The target is a globin-sensor domain-containing protein from Gammaproteobacteria.

Target sequence: MSIKNTFGITNEDLDVLLDINHFTQADVEILRTLQPLVLPKLGQLTEQFYAQLQGNETTAHYLEGRIDALKSTHLAWLQGLFTENFDQAYVDFLWNIGRVHAKLHIAPLFVAASMSYLRAEFPKLITREDADALGYSQSELISPVLKMLDINQFVIDSSYSDRLLEVTGISKKLLQRLMG

Starting minibinder sequence: MSEAKQKLRYFFIFYFPFYKQAIEENGKDEEEVVKEMYEEFLEDYGDLGVTFEEFRAFWDSKK

All structures and outcomes here are computed by a prediction model rather than measured in an experiment.

## Step 1: R9->I + F14->Y

In the binder's first helix, R9 forms a salt bridge with target E84, while F14 lies against target T73, I97 and V100. With both mutated, predicted affinity decreases. No reliable binding arrangement emerges; the lost charge or a hydroxyl in a largely nonpolar site could be responsible.

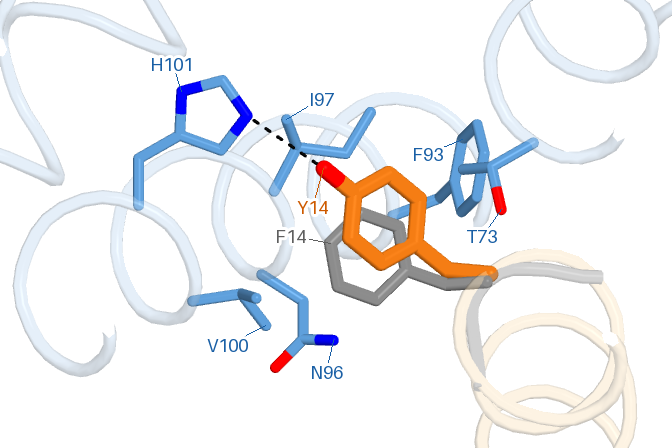
Binder F14->Y near target T73, F93, I97 and V100, with the old side chain gray, the new one orange and target residues blue. Each close-up shows one of several predicted models, with close polar atoms joined by dashes; some don't hold up in repeat predictions, and the text doesn't count them.

## Step 2: F18->V + E40->A

Binder F18 rests on target A69 and L70, and binder E40 pairs with target K103. The variant ranks lower than the starting design. Its placement is uncertain, but shortening these side chains plausibly sacrifices both packing and charge attraction.

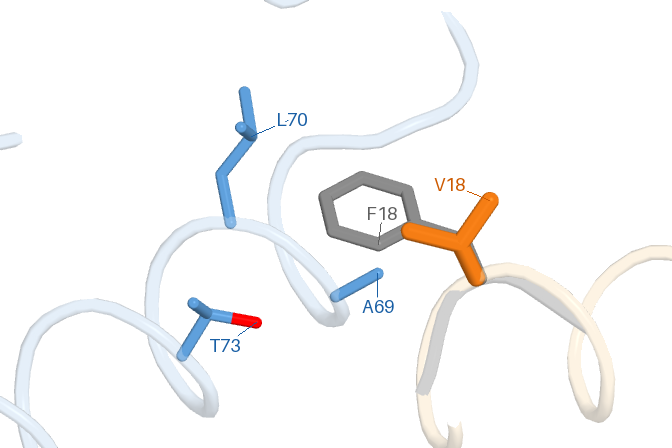
Binder F18->V, overlaid on the earlier pose, beside target A69, L70 and T73.

## Step 3: F14->M + E25->K

Binder F14 contacts target T73, I97 and V100, while binder E25 sits near the like charge of target D68. Predicted binding is much stronger, and this becomes the running best. M14 nestles among target F93, N96, I97 and V100, and K25 forms a salt bridge with D68. A flexible hydrophobic chain may fit better, and repulsion turned into attraction may help, but their contributions cannot be separated.

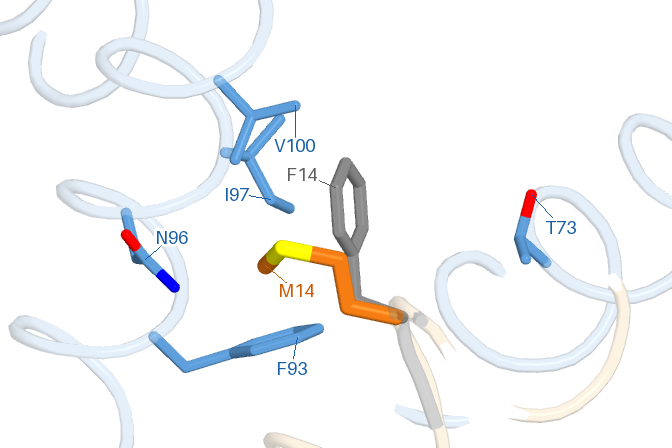
Binder F14->M among target T73, F93, N96, I97 and V100.

## Step 4: R9->K + I13->M

Binder R9 pairs with target E84, and binder I13 touches target F93. Predicted affinity is essentially unchanged, so neither mutation is kept. K9 preserves the salt bridge, and M13 reaches target A76 as well as F93. Both retain the original chemistry, which probably explains the tolerance.

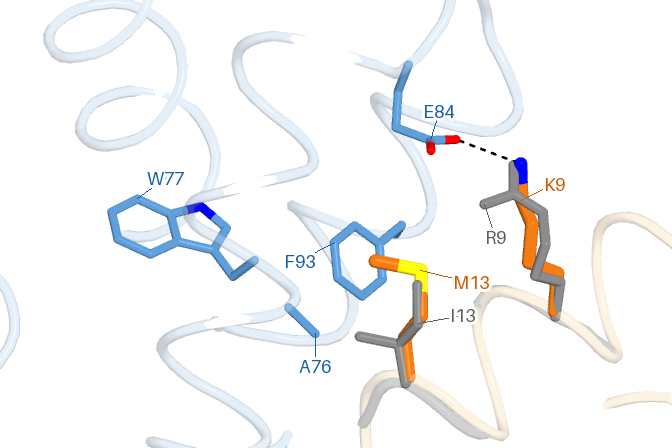
Binder R9->K + I13->M with target A76, W77, E84 and F93.

## Step 5: I13->D + Q21->S

Binder I13 lies against target F93, and binder Q21 hydrogen-bonds to the backbone of target G65. The predicted effect is strongly negative. The complex cannot be modelled confidently. A carboxylate beside an aromatic ring is likely costly, and serine may be too short for the hydrogen bond.

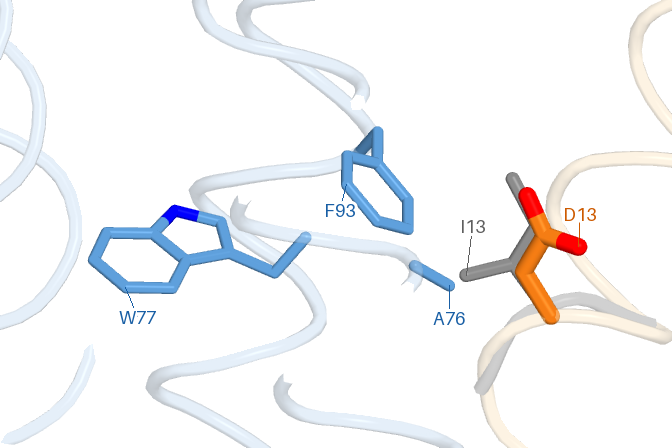
Binder I13->D near target A76, W77 and F93.

## Step 6: E40->D + D44->E

In the binder's second helix, E40 pairs with target K103 and D44 grazes target N96. Exchanging the two acids is computed to be unfavorable. E44 gains a salt bridge to target R99, but D40 has no stable partner, and binder K7 loses its bridge to target D92. Total charge is unchanged, so reach appears to matter.

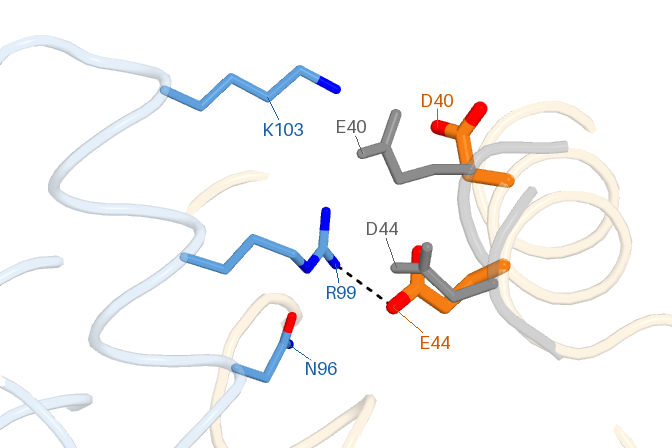
Binder E40->D + D44->E facing target N96, R99 and K103.

## Step 7: K7->L + D44->A

Binder K7 forms a salt bridge with target D92, while binder D44 only brushes target N96. Predicted affinity increases, and both mutations join the running best. L7 settles against target A89, A44 makes little contact, and binder Y15 gains a hydrogen bond to N96. Exposed salt bridges often contribute little, so these gains may outweigh the one lost.

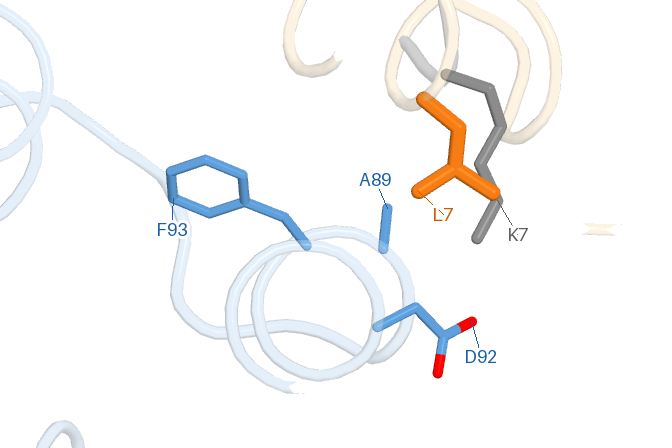
Binder K7->L beside target A89, D92 and F93.

## Step 8: F18->Y + A44->D

Binder F18 now covers target A69, L70 and T73, and binder A44 lightly meets target N96 and R99. The variant ranks far lower. Y18 no longer contacts L70, D44 scarcely engages the target, and binder Y15 loses its hydrogen bond. Either the added hydroxyl or the restored acid could disturb the fit.

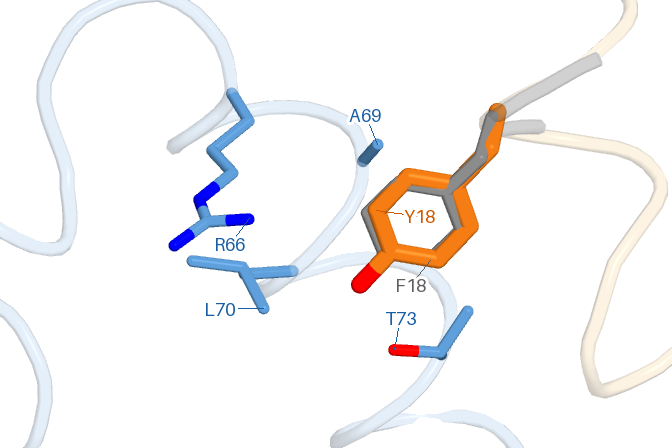
Binder F18->Y with target R66, A69, L70 and T73.

## Step 9: Q21->T + E43->Y

Binder Q21 bonds to the backbone of target G65, and binder E43 bridges to target R99 and K103. Predicted binding is much weaker. T21 only skims target G65 and A69, and Y43 finds no lasting contact. Losing polar anchors on both helices is the likely cause.

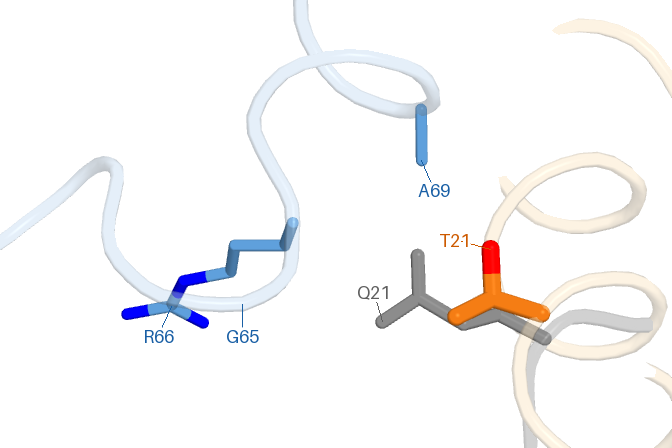
Binder Q21->T near target G65, R66 and A69.

## Step 10: R9->K + E43->V

Both binder residues make salt bridges, R9 with target E84 and E43 with target R99 and K103. Predicted affinity decreases sharply. There is no dependable structure to inspect. Because K9 was tolerated alongside another mutation in step 4, suspicion falls on V43, which cannot pair with positive charges.

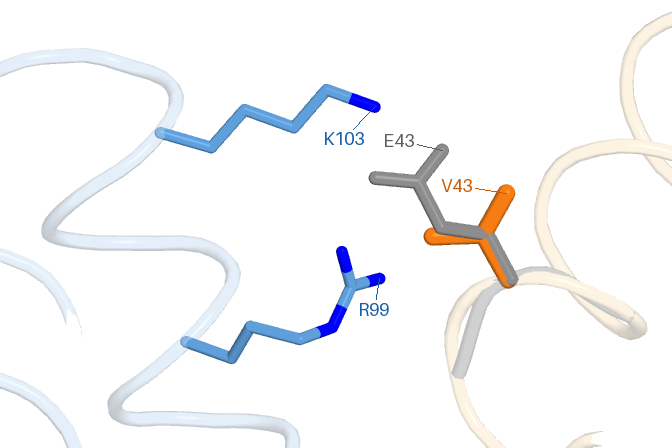
Binder E43->V, overlaid on the earlier pose, opposite target R99 and K103.

## Step 11: Q21->M + F58->Y

Binder Q21 hydrogen-bonds to target G65, whereas F58, in the binder's third helix, has no consistent target contact. The predicted effect is positive, giving a new running best. M21 lies against target R66, perhaps using the nonpolar stretch of that side chain. Y58 still does not engage the target, though an indirect contribution remains possible.

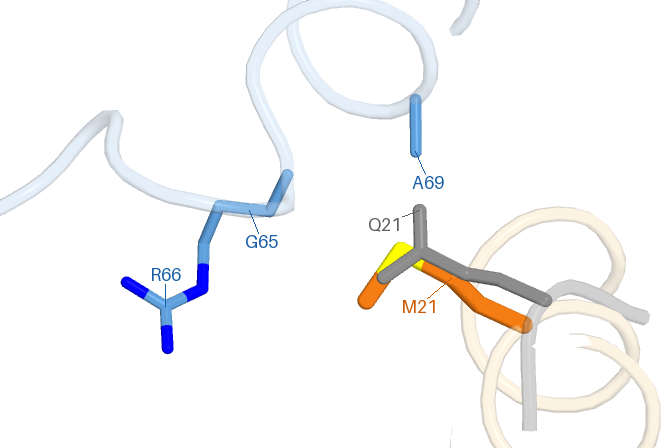
Binder Q21->M beside target G65, R66 and A69.

## Step 12: Y10->L + Y15->S

Binder Y10 hydrogen-bonds to target E84 and contacts target A89, Y90 and F93; binder Y15 bonds to target N96 and rests on target V100. The pair of mutations is computed to be highly unfavorable. The binder cannot be placed reliably, probably because two rings that combine packing with hydrogen bonding disappear together.

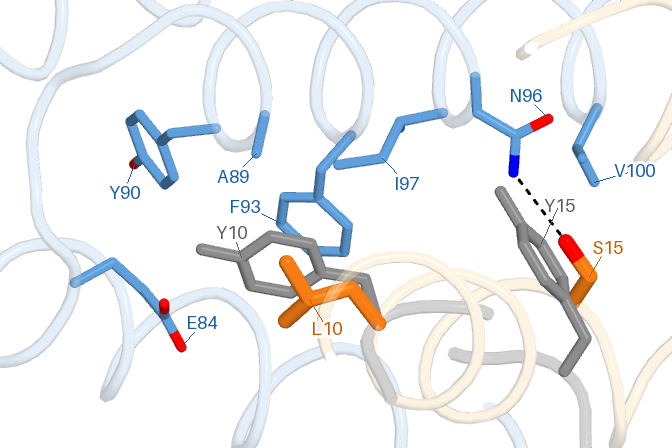
Binder Y10->L + Y15->S with target E84, A89, Y90, F93, N96 and V100.

## Step 13: E43->D + A44->R

Binder E43 pairs with target R99 and K103, while binder A44 grazes target N96 and R99. This design ranks far below the running best. Its pose is uncertain, but the shorter acid may miss its partners, and arginine may be repelled by the same basic patch.

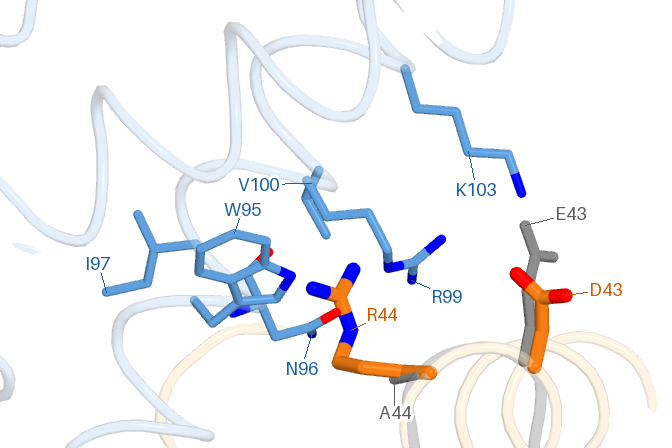
Binder E43->D + A44->R, overlaid on the earlier pose, near target N96, R99 and K103.

## Step 14: M21->L + A44->D

Binder M21 contacts target R66, and binder A44 sits at the edge of target N96 and R99. The predicted effect is large and negative. L21 still meets R66, but binder M14 loses target T73 and W77, and binder Y15 loses its hydrogen bond. That bond also vanished with D44 in step 8, which implicates the acid without isolating it.

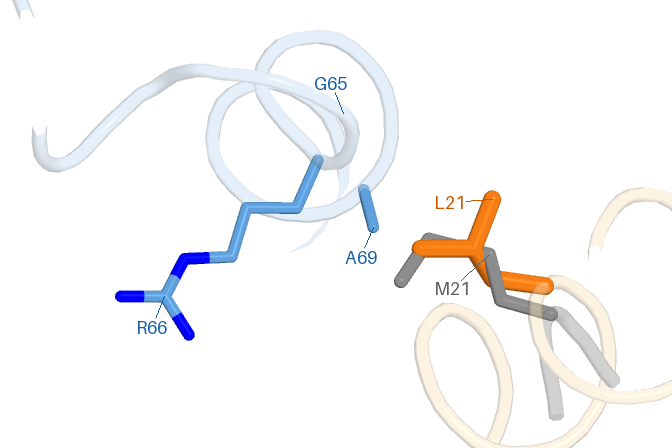
Binder M21->L next to target G65, R66 and A69.

## Step 15: F18->L + E40->L

Binder F18 spans target A69, L70 and T73, and binder E40 now bridges to target R99 and K103. Predicted binding is far weaker. As in step 2, no trustworthy complex results, suggesting that a nonpolar chain cannot replace the ring, the acid, or both.

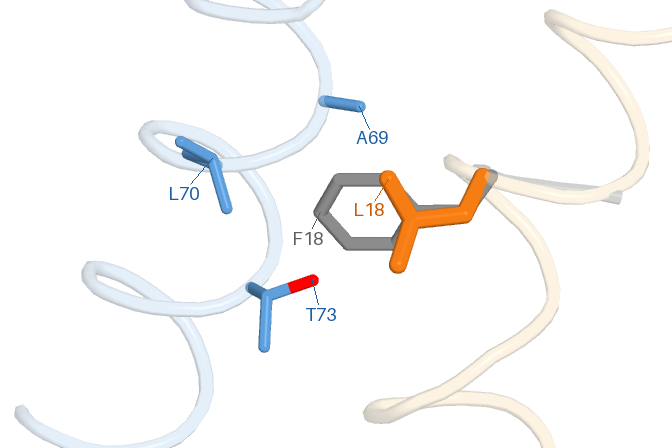
Binder F18->L against target A69, L70 and T73.

## Step 16: L7->F + Y15->L

Binder L7 touches target A89, and binder Y15 engages target N96 and V100. Predicted affinity decreases greatly. F7 contacts target A89 and D92, while L15 keeps V100 but cannot supply the hydrogen bond to N96. Binder M14 also leaves target T73 and W77, so the missing bond or shifted packing may be responsible.

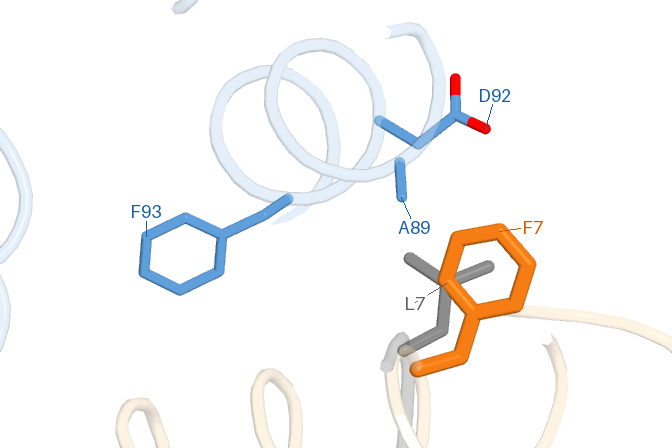
Binder L7->F near target A89, D92 and F93.

## Step 17: L7->K + Y10->N

Binder L7 rests on target A89, and binder Y10 sits among target E84, A89, Y90 and F93. The combination is computed to be very unfavorable. No binding mode is well defined. Asparagine probably cannot fill the tyrosine's space, and the return to K7 may add to the loss.

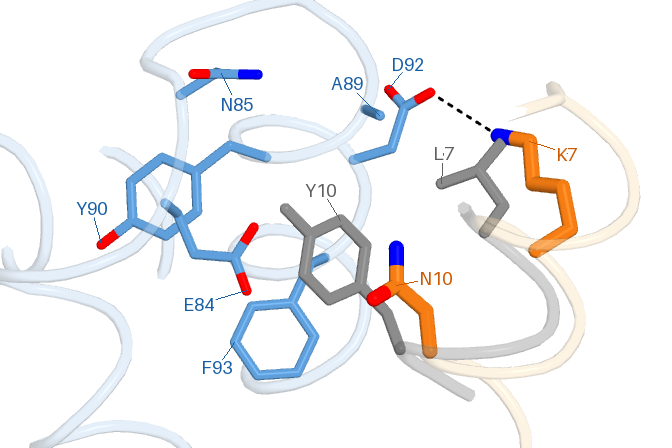
Binder L7->K + Y10->N with target E84, A89, Y90, D92 and F93.

## Step 18: E3->D + P17->A

Binder E3 lies near the like charge of target D92, and binder P17 touches target A69 and T73. The variant ranks much lower. D3 avoids the close repulsion, but A17 retains only A69. Binder Y15 and E43 also lose their links to target N96 and K103, respectively. Proline may shape the helix in a way that aligns these distant contacts.

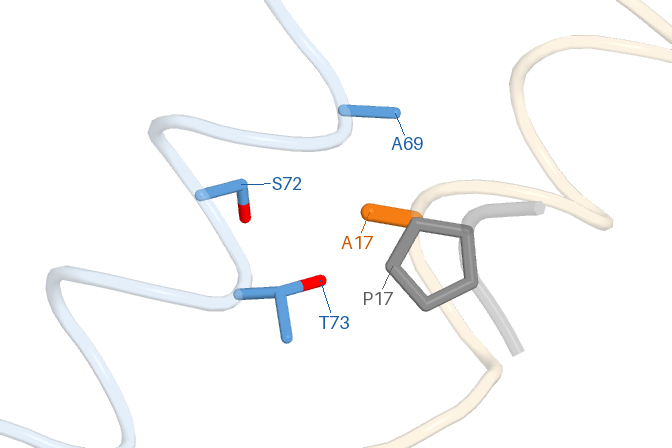
Binder P17->A beside target A69, S72 and T73.

## The final design

The overall best comes from step 11 and ranks far higher than the start. It carries K7->L + F14->M + Q21->M + E25->K + D44->A + F58->Y.

Final sequence: MSEAKQLLRYFFIMYFPFYKMAIEKNGKDEEEVVKEMYEEFLEAYGDLGVTFEEFRAYWDSKK

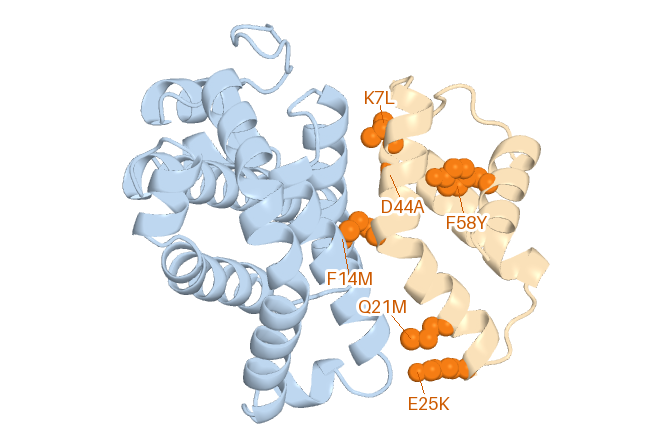
The final complex, with the target pale blue, the binder pale orange and side chains that differ from the start as orange spheres.

Because mutations come in pairs, individual preferences are inferences. On the binder's first helix, the predictions favor tyrosines that both pack and hydrogen-bond at 10 and 15, flexible methionines at 14 and 21, leucine at 7, a nonpolar residue at 13, proline at 17 and phenylalanine at 18.

Around this largely hydrophobic face, they favor complementary charges: positive residues at binder 9 and 25 for target E84 and D68, and glutamates at binder 40 and 43, long enough to reach target R99 and K103. Binder 44 fares best small and neutral. The predictions argue against shrinking the aromatics at 10, 15 and 18, placing charge at 13 or 44, and shortening or removing the two glutamates.